# Side-chain swaps in a minibinder against V-type ATP synthase subunit F

A strand phenylalanine, set among methionine, valine and isoleucine side chains, marked the site studied on V-type ATP synthase subunit F from an unclassified Candidatus Bathyarchaeota archaeon. All structures and binding effects below were model predictions, and experiments might show otherwise.

Target sequence: MLKAYVIGNKDLVLSFKLIGIPGLSVSNKEEALIALNRIIETKEAEMIFISEDLSTLIENELDAVRLKNTGFLIVEVPGRSEVKGELPSVQKLIQKILKVRV

Starting design, an 86-residue minibinder: MIEFEKDGILVRLYIDDDGRIAARLEPTPENEDPELVRELSEKLRKALEILNDQIPPEHREYGLYLAALVAPGAIERFKKAKEAHN

Predicted starting complex, target first:
């Protein structure tokens, strides 16, 4: 069965959990790599949301996953909200999408 | 509804009458390959089913915005997979 997971800080993971997407709360590069490798090895998810700041920290490892595993969708979540416990601003998400389309 | 263009493909993301996240893809003059668009539509639909299965109906509006994050990458990855297969 296909599943989605989120890797991020506590606030992001809570926000996704509130809408039904489970996650792994991590606070540094090493924890992020452990979480990513666990999901890859067990194939628990086929859609992985990861915060942009963590994506930057483990960019090389993510690129390797993208090259080796075409069945995994790695989706970067843009910038954190200043408002605690909430998903990123809807308008900012739309603006990032529109900038990519060209 | 959220509309945008990715790699010459017009993407429309919306909540259908059953409250599920849905997508419709159309070609543009920059990418006039209707068969590719049809294949990408099916692949994106399957990816969005993950969100529809996990996100309860009362949160599907936020799910729509997550779909807008998913769709560009899914389109790119599905195009790469198709090119590698061919």
């Amino acid at each position: 069965m296909l599943k989605a997971y989120v890797i991020g800080n506590k606030d992001l993971v809570l926000s996704f959990k509130l809408i039904g997407i489970p996650g792994l709360s991590v606070s540094n590069k090493e924890e992020a790599l452990i979480a990513l490798n666990r999901i890859i090895e067990t194939k628990e998810a086929e859609m992985i949301f990861i915060s942009e700041d963590l994506s930057t920290l483990i960019e090389n490892e993510l690129d390797a996953v993208r090259l080796k595993n075409t069945g995994f969708l790695i989706v970067e979540v843009p910038g954190r909200s200043e408002v605690k416990g909430e998903l990123p601003s809807v308008q900012k998400l739309i603006q990032k999408i529109l900038k990519v389309r060209v | 509804m959220i509309e945008f263009e990715k790699d010459g493909i017009l993407v429309r993301l919306y909540i259908d009458d059953d409250g599920r996240i849905a997508a419709r893809l159309e070609p543009t003059p920059e990418n006039e390959d209707p068969e590719l668009v049809r294949e990408l539509s099916e692949k994106l639909r399957k990816a969005l089913e993950i969100l529809n299965d996990q996100i309860p109906p009362e949160h599907r509006e936020y799910g729509l915005y997550l779909a807008a994050l998913v769709a560009p990458g899914a389109i790119e990855r599905f195009k790469k997979a198709k090119e590698a297969h061919n």

The starting design met the target mainly through two helices and the loop between them. Binder Leu51, Leu66 and Val70 converged on the phenylalanine, target Phe49, while binder Gln54 hydrogen-bonded to the backbone of target Ala4. In each trial, a script made one or more swaps in the best binder so far, called the parent sequence, and the variant was compared with that parent.

## The binder's first strand and the Phe49 patch

Trial 1 made the swap E3K in the binder's first strand, where Glu3 only grazed target Leu98. The variant was predicted to bind much more weakly and was set aside. It had no reliable bound pose. The swap reversed a charge, but so marginal a contact did not explain the size of the loss.

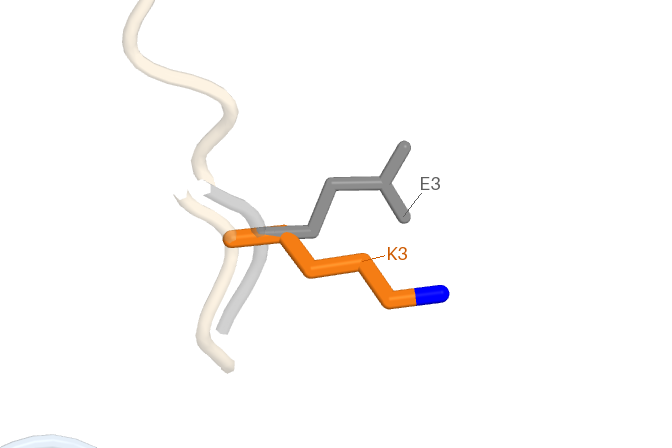
E3K is overlaid on the parent's pose with the old side chain in gray and the new one in orange; target residues, blue in these close-ups, are too distant to be drawn here. Here and below, any dashes link polar atoms that lie close in one sampled model; only those that persist from model to model count as bonds in the text.

Trial 2 combined K46T+L51I in the first helix. Lys46 had no consistent partner, whereas Leu51 rested on target Met47 and Phe49. Predicted affinity decreased sharply, and the starting design remained the parent sequence. The variant could not be placed with confidence. Isoleucine branches closer to the backbone than leucine and may have fitted the patch poorly, although the two swaps were not separated.

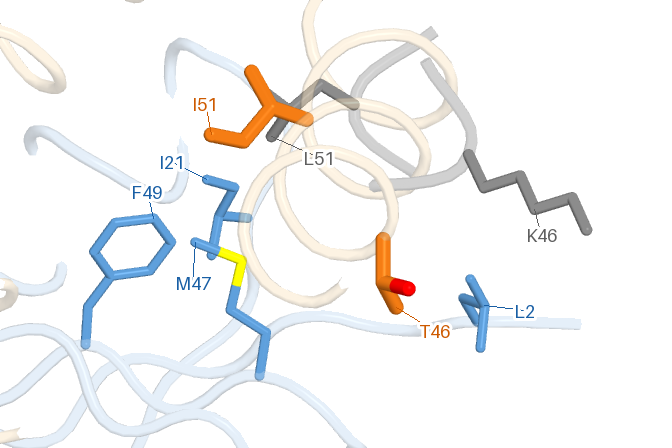
K46T+L51I is shown with target Leu2, Ile21, Met47 and Phe49.

In trial 3, L66E replaced a second-helix leucine that lay against target Phe16 and Phe49. Computed binding went down steeply, so the leucine stayed. No dependable complex emerged, probably because a carboxylate between these aromatic rings would give up its water without gaining a polar partner.

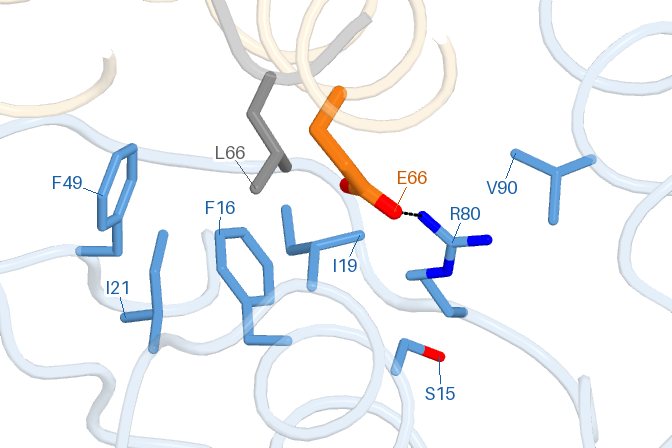
L66E is shown near target Phe16, Ile19, Ile21 and Phe49.

Trial 4 introduced K6Q+L51N+L69I. Lys6 made no lasting target contact, Leu51 touched target Met47 and Phe49, and Leu69 touched target Pro78 and Leu93. Together the swaps were predicted to weaken binding greatly, and none was kept. The binding pose was uncertain. A shorter, polar asparagine on the nonpolar patch was a plausible cause, but either of the other swaps could have contributed.

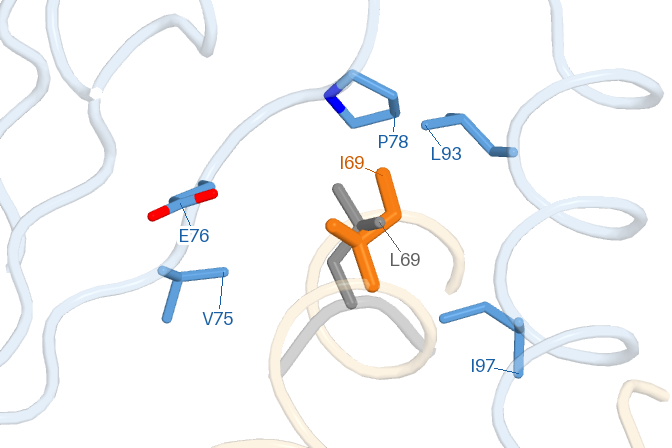
L69I is overlaid on the parent's pose beside target Val75, Glu76, Pro78, Leu93 and Ile97.

## The edge around target Leu73

Trial 5 tested R77F+A81V toward the end of the second helix. Arg77 brushed target Asn69, Gly71, Phe72 and Leu73, and Ala81 had no regular contact. This variant was predicted to bind more tightly and became the parent sequence. Phe77 settled against target Leu73, while Val81 lightly touched target Thr70. An aromatic ring probably covered the leucine better than a flexible, charged arginine had, though the gain belonged to the pair.

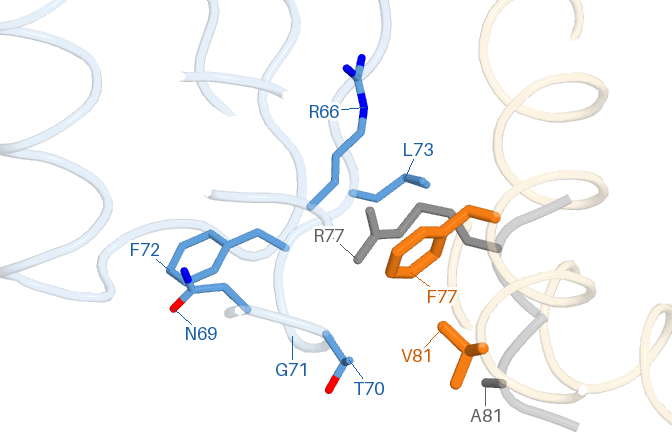
R77F+A81V is shown with target Arg66, Asn69, Thr70, Gly71, Phe72 and Leu73.

Trial 6 applied A47N to a first-helix alanine in light contact with target Met47 and Leu73. Predicted affinity was far lower, and the swap was dropped. No convincing pose was obtained. The alanine's slight contact may have reflected a tight, nonpolar space unsuited to a larger amide.

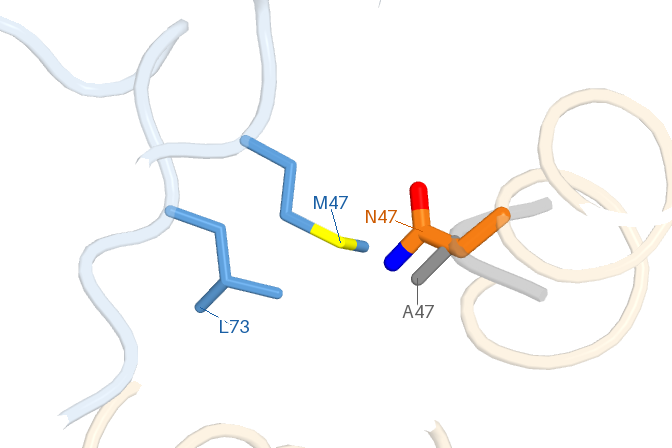
A47N is overlaid on the parent's pose next to target Met47 and Leu73.

Trial 7 changed the same alanine, still beside target Met47 and Leu73, with A47E. The variant was predicted to bind far more weakly, leaving the parent sequence unchanged. Its placement was again unresolved. Glutamate added both bulk and charge, and either could have been costly against these hydrophobic side chains.

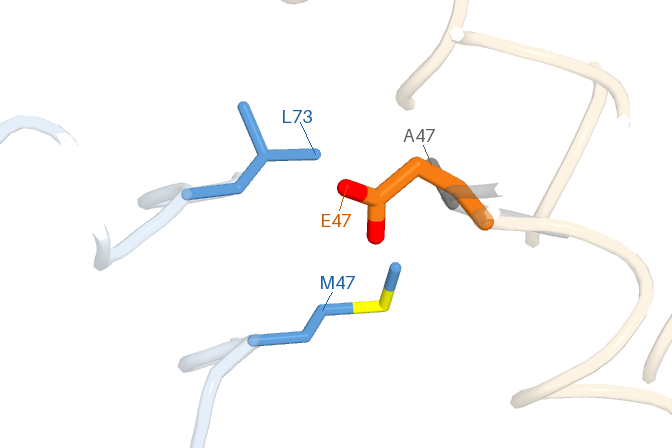
A47E is overlaid on the parent's pose next to target Met47 and Leu73.

Trial 8 paired Y65M+A74R in the second helix. In the current parent, Tyr65 leaned on target Leu93 and Ala74 on target Leu73. Computed binding went down, and neither swap was retained. Met65 held no steady contact. Arg74 still reached target Leu73, but binder Phe77 lost its hold on that residue. The long arginine may have crowded the ring, or the lost packing at position 65 may have been responsible.

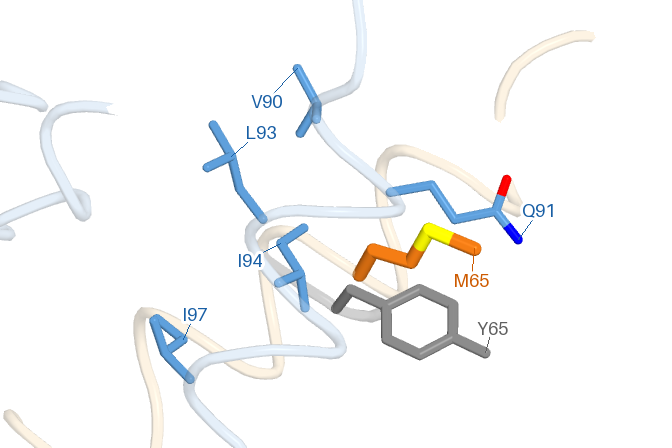
Y65M is shown with target Val90, Gln91, Leu93, Ile94 and Ile97.

## The target's strands and neighboring loops

Trial 9 made Q54P+Y62F. Gln54 lay along target Lys3 and Ala4 and hydrogen-bonded to the Ala4 backbone, while Tyr62 contacted target Ile19 and Leu98. The pair was predicted to weaken binding and was not carried forward. Pro54 instead touched target Gly20 and Ile21, Phe62 kept only Ile19, and binder Ile50 lost target Lys3. Proline cannot donate a hydrogen bond and tends to distort helices, making it a likely contributor, although its effect was not isolated.

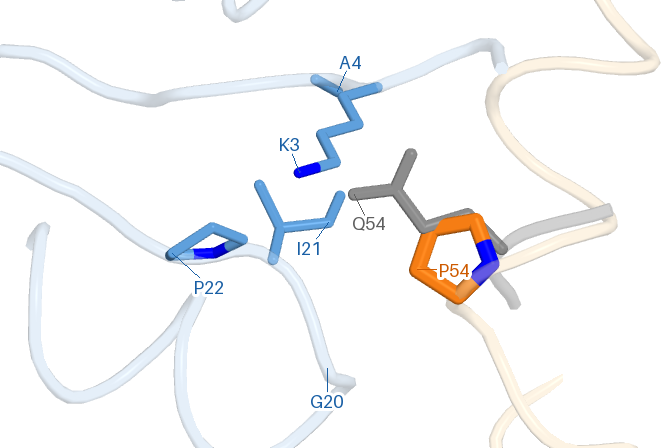
Q54P is shown with target Lys3, Ala4, Gly20, Ile21 and Pro22.

Trial 10 examined L51F alone, at the leucine resting on target Met47 and Phe49. Predicted affinity decreased greatly, so Leu51 was retained. The model found no trustworthy pose. Because phenylalanine is also hydrophobic, the result suggested that size and shape mattered here as well as polarity.

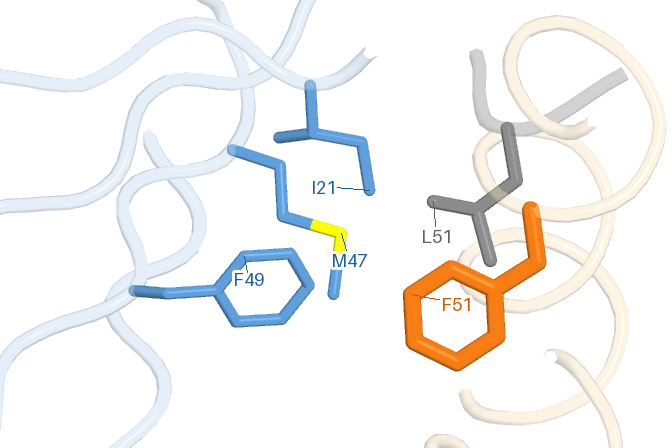
L51F is shown with target Ile21, Met47 and Phe49.

In trial 11, V70E replaced a valine nestled among target Met47, Phe49 and Val75. Computed binding fell a long way, and the parent sequence stood. The complex was left without a well-defined arrangement. As at position 66, the likely cost was burying a charge among nonpolar side chains.

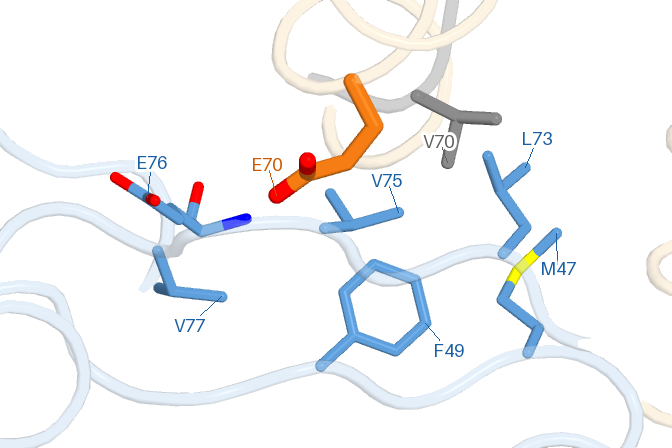
V70E is overlaid on the parent's pose among target Met47, Phe49, Leu73, Val75, Glu76 and Val77.

Trial 12 introduced G73Q in the second helix, where the binder's glycine made only glancing contact with target Leu73. The swap was predicted to strengthen binding and entered the parent sequence. Gln73 lay against target Val75 and Glu76 and hydrogen-bonded to the Glu76 backbone. Binder Leu69 also gained target Val75, while binder Leu51 lost target Met47. Glutamine probably helped by filling empty space and satisfying an exposed backbone group, and it also favors a helix more than glycine does.

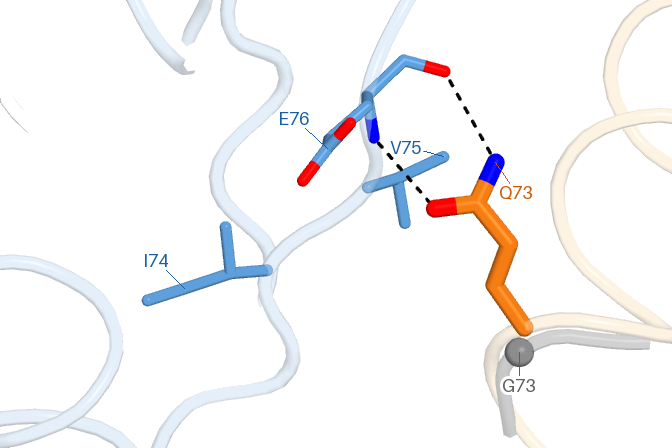
G73Q is shown with target Ile74, Val75 and Glu76.

## The binder's second helix and connecting loop

Trial 13 tested Y65I at the tyrosine touching target Leu93. Predicted affinity was essentially unchanged, and the parent sequence kept its tyrosine. Ile65 contacted target Leu93, Ile94 and Ile97. An aliphatic side chain appeared compatible with this helical face, but broader contact did not itself bring a gain.

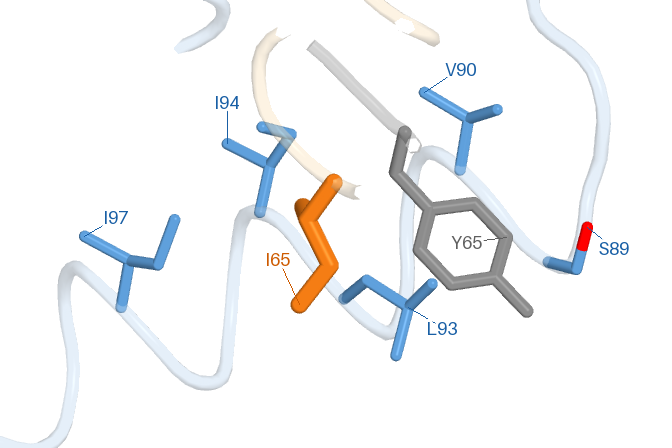
Y65I is shown with target Ser89, Val90, Leu93, Ile94 and Ile97.

Trial 14 combined A68Q+V70A. Ala68 skimmed target Leu87, and Val70 sat against target Met47, Phe49 and Val75. The variant was predicted to bind more weakly and was discarded. Gln68 found no stable partner, and Ala70 retained only target Val75. Binder Leu51 regained target Met47, but binder Phe77 lost target Leu73. Shortening the valine probably left the central patch underfilled, though an effect of A68Q could not be excluded.

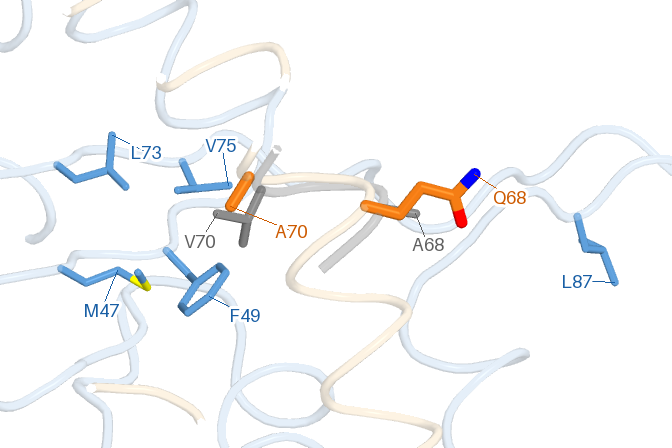
A68Q+V70A is shown with target Met47, Phe49, Leu73, Val75 and Leu87.

Trial 15 brought together Y14W+H59N+Y65I. Tyr14, in the second strand, had no persistent target contact; His59, in the loop, touched target Ile19; and Tyr65 touched target Leu93. Predicted affinity increased, and all three swaps passed into the parent sequence.

Asn59 kept the contact with target Ile19 and added hydrogen bonds to the backbone of target Leu18 and Ile19. Ile65 met target Leu93, Lys96 and Ile97, while Trp14 stayed out of steady contact. Binder Ile55 gained target Ile19, and binder Leu69 gained target Phe49. Since Y65I alone had been neutral, the asparagine's hydrogen bonds offered the most direct explanation, but an indirect effect of Trp14 or cooperation among the swaps remained possible.

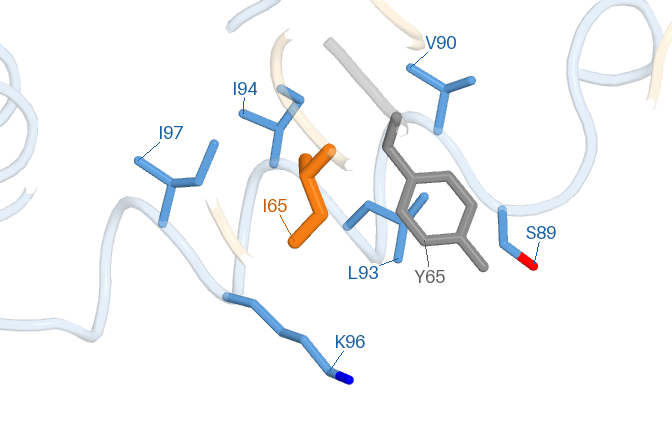
Y65I is shown with target Ser89, Val90, Leu93, Ile94, Lys96 and Ile97.

## The surface around target Met47 and Leu73

Trial 16 made A47I+L51F. Ala47 lightly touched target Met47 and Leu73, and Leu51 now rested on target Phe49. Predicted affinity was lower, so the parent sequence was kept. Ile47 pressed against target Met47 and Leu73, and Phe51 against target Met47 and Phe49. Elsewhere, binder Ile50, Gln54 and Gln73 lost packing with target Met47, Leu2 and Glu76, respectively. The added bulk may have shifted the helices, trading surrounding contacts for local ones.

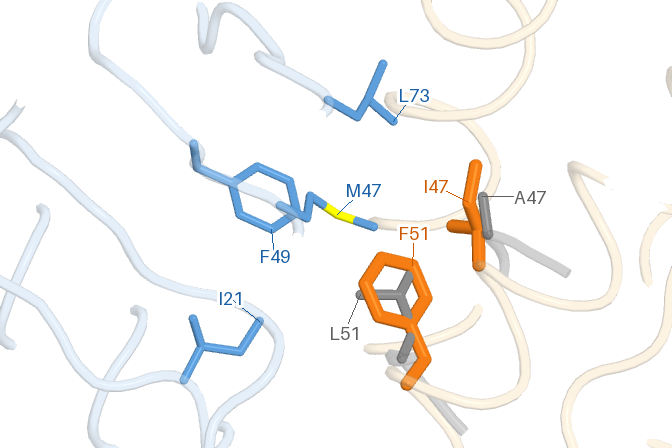
A47I+L51F is shown with target Ile21, Met47, Phe49 and Leu73.

Trial 17 tested F4L+L51F+F77L. Phe4 had no sustained target contact, Leu51 touched target Phe49, and Phe77 covered target Thr70 and Leu73. Computed binding went down markedly, and the variant was not adopted. Leu4 remained without a partner, Phe51 contacted target Met47 and Phe49, and Leu77 touched target Arg66 instead of the ring's former partners. Binder Gln54 lost target Leu2, binder Ile55 lost target Ile19, and binder Asn59 lost its hydrogen bond to the Ile19 backbone. These changes were consistent with Phe51 again disturbing the fit, though the other swaps may have added to the loss.

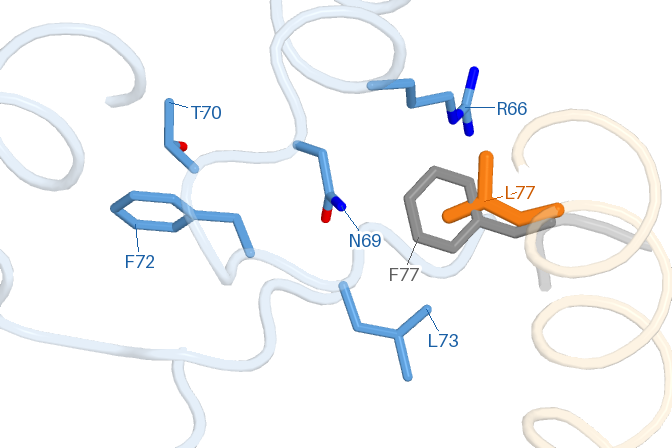
F77L is shown with target Arg66, Asn69, Thr70, Phe72 and Leu73.

## The assembled interface

The best design came from trial 15 and carried Y14W+H59N+Y65I+G73Q+R77F+A81V. It was predicted to bind much more tightly than the starting design, with a confidently modelled interface.

Final design: MIEFEKDGILVRLWIDDDGRIAARLEPTPENEDPELVRELSEKLRKALEILNDQIPPENREYGLILAALVAPQAIEFFKKVKEAHN

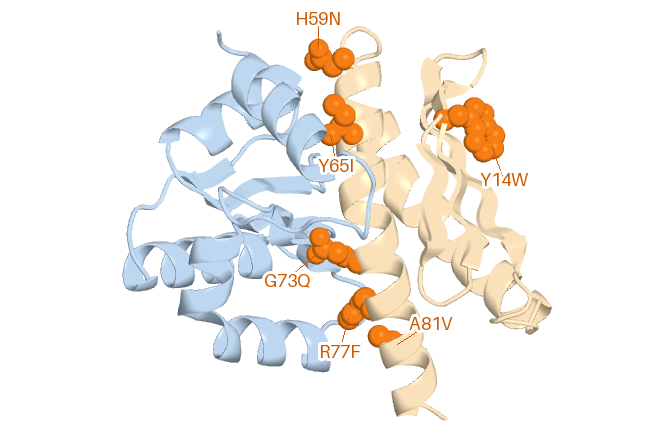
The whole final complex is shown with the target in pale blue, the binder in pale orange and the side chains that differ from the start as orange spheres.

## What the predictions favored against this target

The predictions favored a closely fitted hydrophobic center, with binder Leu51, Leu66, Leu69 and Val70 around target Phe49 and binder Ile50 beside target Met47. Small Ala47 and Ala74 suited the space near target Leu73, which also accommodated the ring of binder Phe77. Position 65 accepted tyrosine or isoleucine against the helix bearing target Leu93, and binder Ile55 and Tyr62 covered target Ile19.

Around this center, the favored designs used neutral amides to reach the target's backbone: Gln54 to Lys3 and Ala4, Asn59 to Leu18 and Ile19, and Gln73 to Glu76. Binder Glu61 also formed a modelled salt bridge with target Lys96, although no trial tested its value.

The predictions argued against glutamate at binder positions 47, 66 and 70, lysine at position 3, and asparagine at position 47. Every variant that replaced Leu51 or enlarged Ala47 had lower predicted affinity, even when the new side chain was hydrophobic. Pro54, Ala70, Arg74 and Leu77 were also disfavored, but only in combination with other swaps. Overall, the model favored preserving the snug nonpolar center and adding contacts at its rim.